# Fitting an antibody to a helical patch on a phosphopantetheinyl transferase

A glutamate, able to accept hydrogen bonds at its tip and to pack along its stem, sits among the mixed polar and nonpolar side chains of this helical site. The target was a 4'-phosphopantetheinyl transferase domain-containing protein from Liquorilactobacillus, possibly just one domain of it, and the binder was an antibody Fv. All structures and outcomes here are predictions from a structural model, plausible but untested by experiment.

Target sequence: MPLKVGVDLVTTARVKPLIDNQLAGFLQQFTANEQLEAAHCHDELLYFTERFAAKEAVLKSLNILIKREFFVEIETLNNGFGKPVPHISGSVKEIFTGKKLQQLDLSLSYENGFVIAIAVVN

Starting antibody: VH: EVQLVESGGGLVKPGGSLRLSCAASGFFFNFYIMHWVRQAPGKGLEWVSSIDPDGTNTYYADSVKGRFTISRDNSGNSLFLQMNSLRVEDTAVYYCARGVDLSSGSNDGNLILNWGQGTLVTVSS VL: QSVLTQTPSASGTPGQRVTISCSGSRSNIGSHSVYWFQQFPGAAPQLLIYRNNERDSGVPARFSGSKSDTSASLAISGLRSEDEAHYYCAAWDSSSNSVVFGGGTKVTVL

Structure prediction before any mutation:
């Protein structure tokens, strides 16, 4: 299978108004597990910015039109070492398996208000 | 850092009224279900009331229904409890609590994560 | 008259294991996550365990939670004098649409 890559660059400054105004039901785009993990974070804005960027990066890696309803199907949680681990479900998983993909990995980085998310599938 | 600061407690006679406030900071207030929980002196914790993140649904313990009203001001990051027709058995420390409403996304239900330091309400003649 | 039933007290010497039980019903513990709060005298409760067995940030590993059927348990291994407090279990109750609490367990370190 050829390697596919999706990247997203998002600022915390861009996400803050989405949170403040609850545009497009912002919170409903995150899974229960993500919401609970966010509630335990000291930097809630950074957390949501990272997960927002992760969802977009995964959709881009699958060449899927970015739609609000797909976001809850792309979950990223920290493992016991703090590494973000992606998990997909629902329609996104059906597309993933339909393209005969087997692996999904994700990397996140943050500096000076910028979050970059890189998703790799094959 | 999550902070919840209750105010408005005090001494009131039976049949009287009191309004409690809770000032919230350090989190996105409009994302979370909020609760009032009380603790009578020397007793355990008792749930009093809850309000959904957007304020559309409110919930009350049977012991306070019709007498207490929970409300929130999301633009002012504030939670309120209007207490009317107060009784001696309402004497308690009243805690403001932040919850996470997971009832639609999982089997967790609503969780309480953070507590204020409480405000004392004494109902006595 | 707590909805969840806890033993009222438990005790141990330093280094011992203490277990606190919490009993509920199908509408609360049987269907929903259990969480535990620690409360020191004169202070507000603090989250200790959520989602049955997950420790809140900063909570020592000697605290552990578990759930089976309609019952839950909190264990404190390696008991220390600073663990002397009241401990409350809680859960969502779908029949009453409310958070329900246990009556609390006073842990005494001998």

Antibody residues are marked HC (heavy chain) or LC (light chain) and numbered sequentially along each chain; unmarked residues belong to the target. Each trial was built on and compared with the current lead, initially the starting antibody.

## Trial 1: HC p.Leu113Arg

HC Leu113, in CDR-H3, packed against Leu36 and His40. With arginine there, the design ranked far lower, and the model could not place it reliably. A long, charged side chain probably suited this largely nonpolar contact poorly.

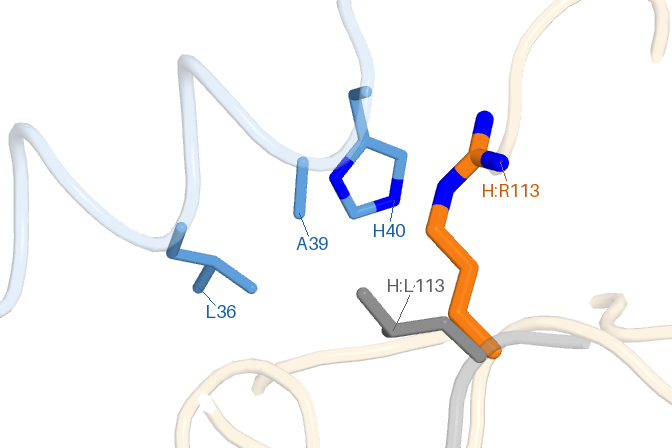
HC p.Leu113Arg is overlaid on the earlier design's pose near Leu36, Ala39 and His40, with the old side chain gray, the new one orange and target residues blue. Only one of the repeated predictions is pictured each time, with dashes for its possible hydrogen bonds; the discussion ignores those that don't recur across predictions.

## Trial 2: HC p.Phe27Gly + HC p.Asp101Val + HC p.Gly105His + LC p.Tyr50Phe

The heavy-chain residues only grazed Glu44, Gln35 and Ala32, respectively, while framework residue LC Tyr50 lay against Leu36 and His40. The combination was computed to be highly unfavorable. No dependable pose emerged, so the cause remained unclear, although removing and adding glycines can disturb loop shape.

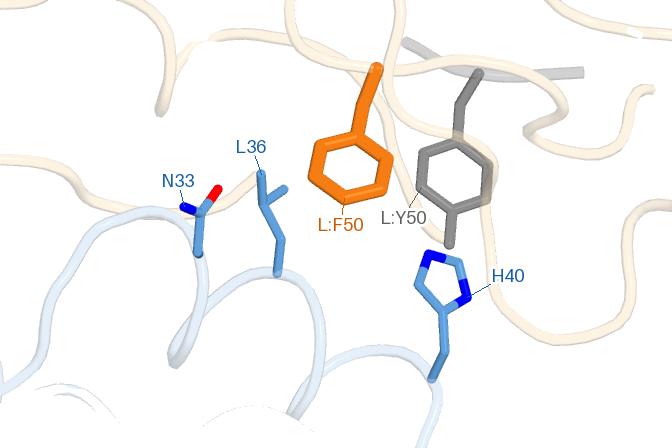
LC p.Tyr50Phe is shown with Asn33, Leu36 and His40.

## Trial 3: HC p.Phe28His + HC p.Asn30Tyr + HC p.Tyr32Met + HC p.Leu113Tyr

In CDR-H1, HC Phe28 packed on Lys16, Ile19, Glu44 and Leu45, and its backbone hydrogen-bonded to Glu44. The HC Asn30 backbone bonded to Gln22, and HC Tyr32 covered Ala39 and Glu44, hydrogen-bonding to the latter. HC Leu113 met Leu36 and His40.

The variant was expected to be a much weaker binder, and its placement was uncertain. Altering so many contacts at once may have left too little anchoring.

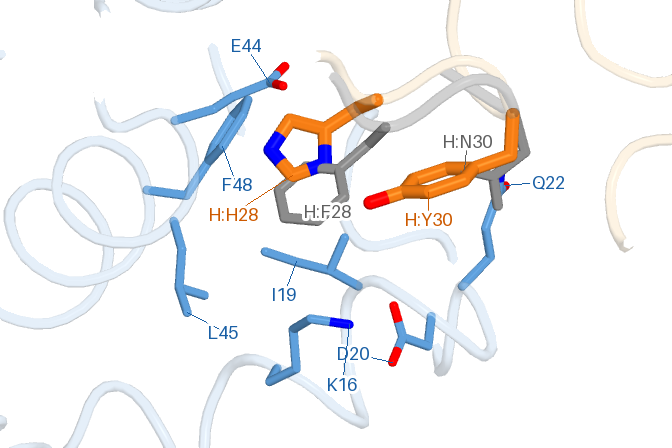
HC p.Phe28His + HC p.Asn30Tyr is overlaid on the earlier design's pose near Lys16, Ile19, Asp20, Gln22 and Glu44.

## Trial 4: HC p.Val100Ile + HC p.Leu111Asp

Within CDR-H3, HC Val100 brushed Leu36 and Ala39, and HC Leu111 rested on Leu36. The pair was predicted to diminish binding. HC Ile100 reached Gln35 and Leu36, but HC Asp111 found no stable partner and HC Leu113 lost Leu36. Thinner hydrophobic cover over Leu36 was a plausible cause, though neither substitution was tested alone.

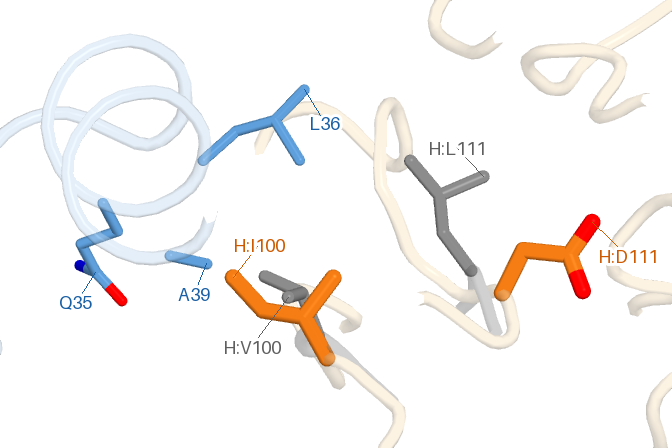
HC p.Val100Ile + HC p.Leu111Asp is shown with Gln35, Leu36 and Ala39.

## Trial 5: HC p.Phe31Leu + HC p.Asp108Glu

HC Phe31 sat against Ile19, Phe26, Leu27 and Phe48, whereas HC Asp108 had no lasting target contact. This design ranked higher and became the current lead. HC Leu31 kept Ile19, Leu27 and Phe48 and exchanged Phe26 for Gln22; HC Glu108 stayed uninvolved. The smaller leucine may have fitted this hydrophobic patch more easily, but its contribution was not isolated.

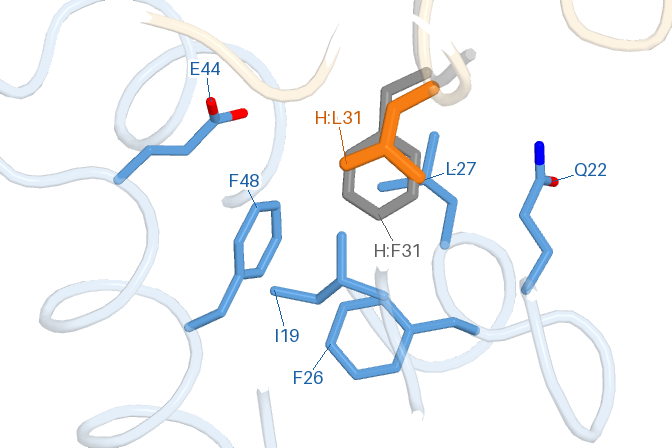
HC p.Phe31Leu is shown with Ile19, Gln22, Phe26, Leu27 and Phe48.

## Trial 6: HC p.Leu102Ala

HC Leu102, in CDR-H3, packed against Leu36. Shortening it was computed to be unfavorable. The alanine touched Ala32 instead, while HC Val100 took up contact with Leu36. A methyl group apparently buried too little surface to replace the leucine.

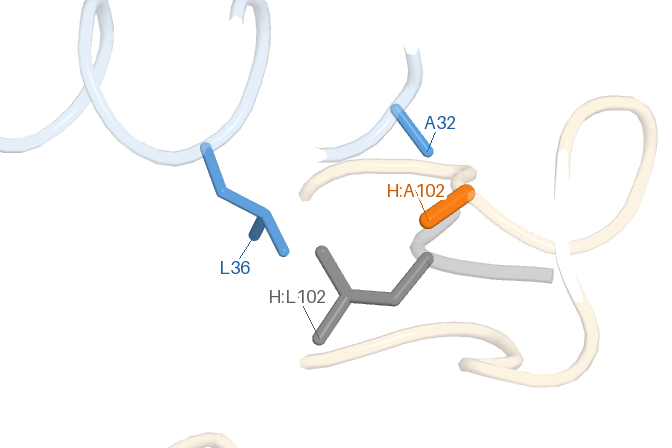
HC p.Leu102Ala is shown with Ala32 and Leu36.

## Trial 7: HC p.Asn30Lys

HC Asn30 hydrogen-bonded to the backbones of Ile19 and Asp20, and through its own backbone to Gln22. Lysine was predicted to boost binding and was carried forward.

It lay along Ile19 and formed a salt bridge with Asp20, so complementary charge was a likely contributor. Other contacts shifted too: HC Leu31 traded Gln22 and Leu27 for Glu44, HC Phe28 left Leu45, HC Val100 gained Leu36, and HC Leu102 gained Gln35.

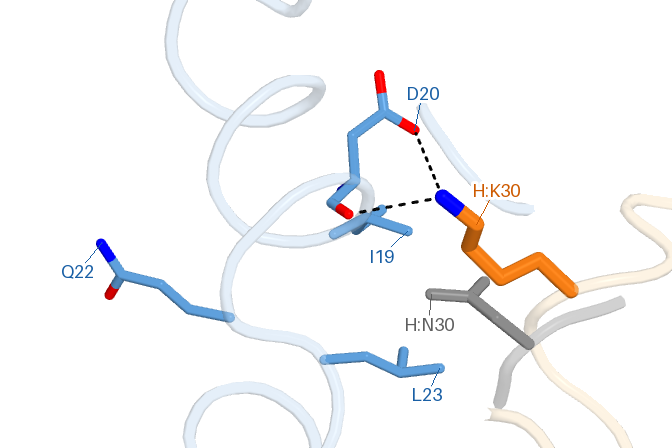
HC p.Asn30Lys is shown with Ile19, Asp20, Gln22 and Leu23.

## Trial 8: HC p.Asp54Ser + HC p.Arg98Tyr

HC Asp54, in CDR-H2, made no consistent contact. HC Arg98, at the base of CDR-H3, hydrogen-bonded to the Ala39 backbone and formed a salt bridge with Glu44. The variant was far inferior by the score.

HC Ser54 only skimmed Leu23, HC Tyr98 did not engage, and HC Lys30 came near the similarly charged Lys16. Losing the arginine's polar interactions seemed the likeliest explanation, though the serine could have contributed.

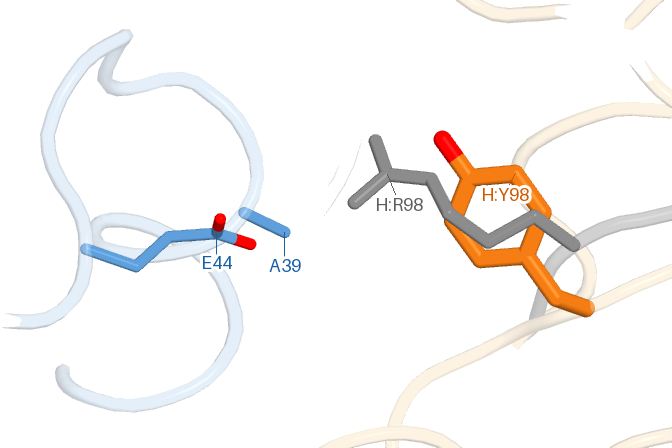
HC p.Arg98Tyr is shown with Ala39 and Glu44.

## Trial 9: HC p.Tyr32Trp

HC Tyr32 packed on Ala39 and Glu44 and hydrogen-bonded to Glu44. Tryptophan ranked about level and was not adopted. It preserved those interactions and also reached Ala38 and Phe48. Either ring could apparently supply both packing and a hydrogen-bond donor, and the extra surface brought no evident benefit.

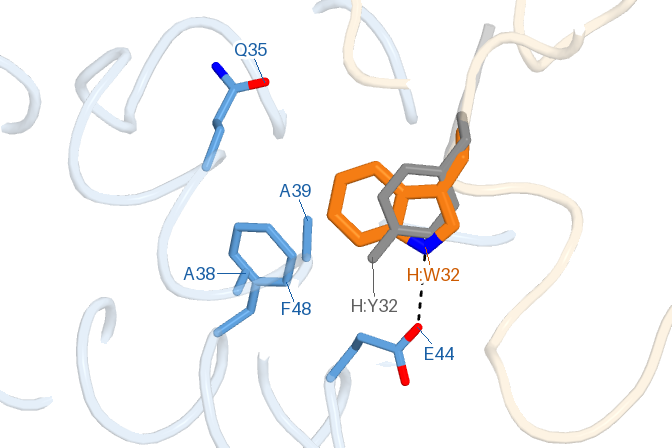
HC p.Tyr32Trp is shown with Ala38, Ala39, Glu44 and Phe48.

## Trial 10: HC p.Phe28Tyr + LC p.His32Tyr

HC Phe28 lay on Ile19 and Glu44, with its backbone bonded to Glu44. LC His32, in CDR-L1, had no steady partner. Expected to be a stronger binder, this variant became the current lead.

HC Tyr28 retained those contacts, regained Leu45 and hydrogen-bonded to Lys16 and Asp20, while HC Pro53 settled against Leu23. LC Tyr32 remained unengaged. The hydroxyl on HC Tyr28 probably helped by satisfying charged groups beside the hydrophobic patch, although no trial separated the substitutions.

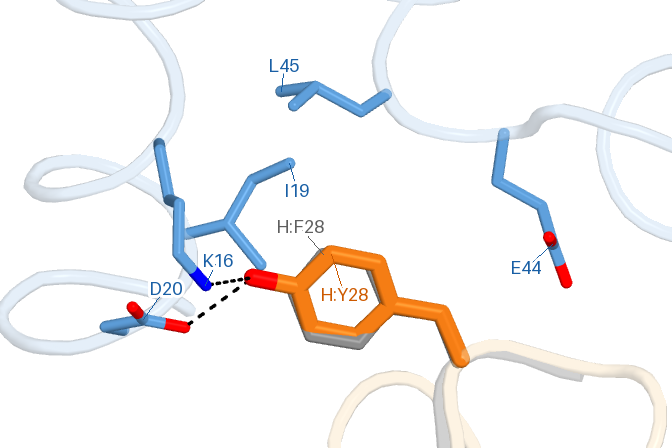
HC p.Phe28Tyr is shown with Lys16, Ile19, Asp20, Glu44 and Leu45.

## Trial 11: LC p.Ser96Thr

LC Ser96, in CDR-L3, had no persistent contact with the target. Predicted binding was essentially unchanged, and the current lead stayed. Threonine made no steady contact either, as might be expected of a conservative change outside the interface.

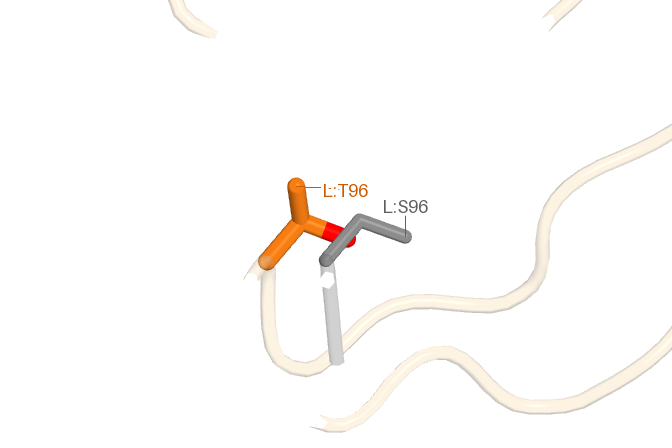
LC p.Ser96Thr is shown with no target residue near enough to draw.

## Trial 12: HC p.Pro53Asp + LC p.Asp56Glu

HC Pro53, in CDR-H2, leaned on Leu23, and LC Asp56, in CDR-L2, hydrogen-bonded to His40. The design ranked lower. Both replacements kept the same partners, so the contacts did not explain the decline. A carboxylate against leucine, or the loss of proline's rigidity, might have been costly.

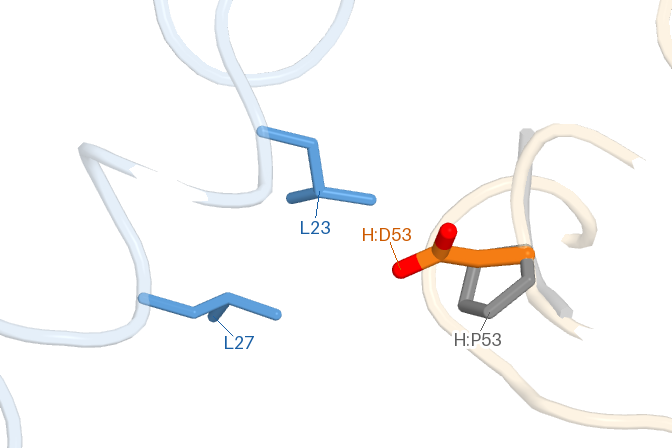
HC p.Pro53Asp is shown with Leu23 and Leu27.

## Trial 13: HC p.Tyr32Ser

HC Tyr32 still covered Ala39 and Glu44 and hydrogen-bonded to the glutamate. Serine was predicted to diminish binding. It held no stable contact, and LC Asp56 lost its bond to His40, although HC Arg98 formed a salt bridge with Glu44. Given the tolerance for tryptophan, a hydroxyl seemed insufficient without a ring's reach and packing.

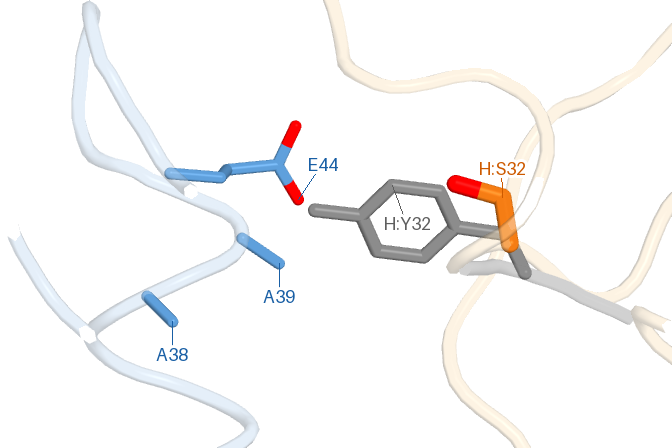
HC p.Tyr32Ser is shown with Ala38, Ala39 and Glu44.

## Trial 14: HC p.Tyr28Trp + HC p.Asp101Leu

HC Tyr28 hydrogen-bonded to Lys16, Asp20 and, through its backbone, Glu44, while packing on Ile19, Glu44 and Leu45. HC Asp101 just brushed Gln35. Together the substitutions were computed to be strongly unfavorable.

HC Trp28 still packed but lacked the bonds to Lys16 and Asp20, and HC Leu101 remained marginal. HC Lys30 lost Asp20, HC Leu31 lost Ile19, and HC Leu102 lost Gln35. The larger ring may have displaced its neighbors, though the CDR-H3 change could also have been responsible.

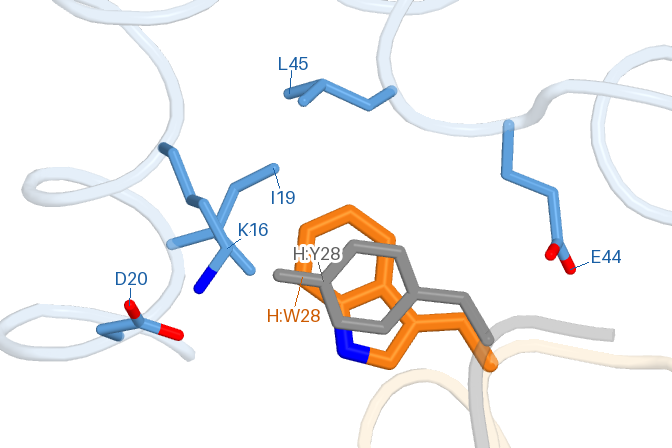
HC p.Tyr28Trp is shown with Lys16, Ile19, Asp20, Glu44 and Leu45.

## Trial 15: HC p.Leu31Ile + HC p.Leu102Phe

HC Leu31 contacted Ile19, Glu44 and Phe48, and HC Leu102 contacted Ala32, Gln35 and Leu36. This variant was expected to be a far weaker binder. HC Ile31 exchanged Ile19 and Phe48 for Leu23, and HC Phe102 lost Gln35. Both positions stayed hydrophobic, suggesting that shape mattered at one or both.

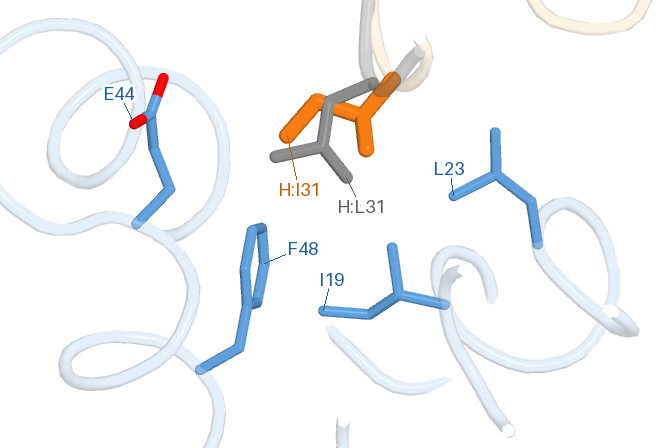
HC p.Leu31Ile is shown with Ile19, Leu23, Glu44 and Phe48.

## Trial 16: HC p.Lys30Arg + HC p.Glu108Asp + HC p.Asn110Ile + LC p.Ser96Thr

HC Lys30 now packed against Asp20, HC Glu108 grazed Ala32, and HC Asn110 and LC Ser96 had no regular partners. The combination was superior by the score and became the current lead.

HC Arg30 hydrogen-bonded to the Asp20 backbone and packed on Asp20 and Leu23. The restored HC Asp108 still only grazed Ala32, and the other replacements stayed unengaged. Arginine's broad, hydrogen-bonding tip offered the most direct explanation, but it was not tested alone.

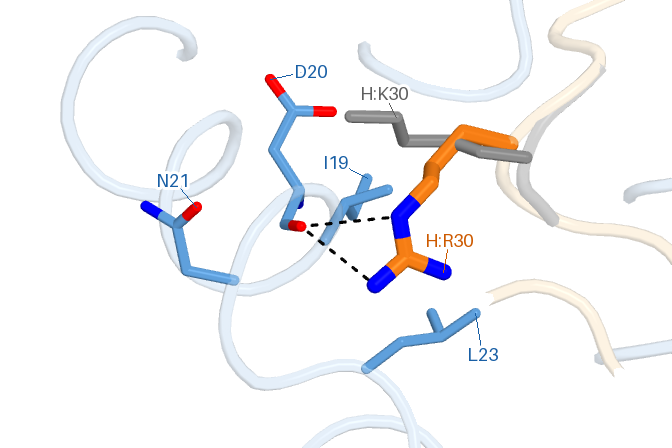
HC p.Lys30Arg is shown with Ile19, Asp20, Asn21 and Leu23.

## The final design and what the target wants

The design from trial 16 was the best overall, ranking far higher than the start, with a confidently modelled interface. It carried HC p.Phe28Tyr + HC p.Asn30Arg + HC p.Phe31Leu + HC p.Asn110Ile + LC p.His32Tyr + LC p.Ser96Thr.

Final antibody: VH: EVQLVESGGGLVKPGGSLRLSCAASGFYFRLYIMHWVRQAPGKGLEWVSSIDPDGTNTYYADSVKGRFTISRDNSGNSLFLQMNSLRVEDTAVYYCARGVDLSSGSNDGILILNWGQGTLVTVSS VL: QSVLTQTPSASGTPGQRVTISCSGSRSNIGSYSVYWFQQFPGAAPQLLIYRNNERDSGVPARFSGSKSDTSASLAISGLRSEDEAHYYCAAWDSSTNSVVFGGGTKVTVL

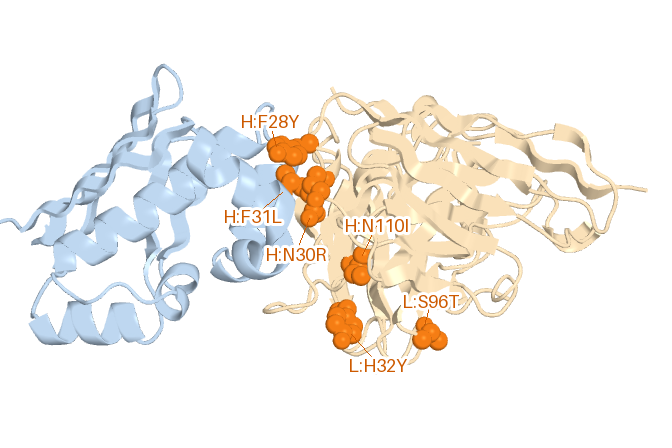
The whole final complex is shown with the target pale blue, the antibody pale orange and side chains that differ from the start as orange spheres.

In CDR-H1, the predictions favored HC Tyr28, packing on Ile19 and Leu45 while bonding to Lys16 and Asp20, a long basic residue at HC 30 beside Asp20, and HC Leu31 against Ile19 and Phe48. Around Ala39 and Glu44, they favored a hydrogen-bonding aromatic at HC 32, either tyrosine or tryptophan, and retention of HC Arg98.

They also favored nonpolar cover across Ala32, Gln35 and Leu36, supplied by leucines at HC 102, 111 and 113 together with LC Tyr50. LC Arg51 added a hydrogen bond to Asn33, and HC Pro53 covered Leu23. Several of these preferences rested on combined substitutions and so remained tentative.

The predictions argued against putting charges in place of the leucines on Leu36, shrinking HC 32 or HC 102, and assuming that a bulkier or differently branched hydrophobic side chain would fit as well.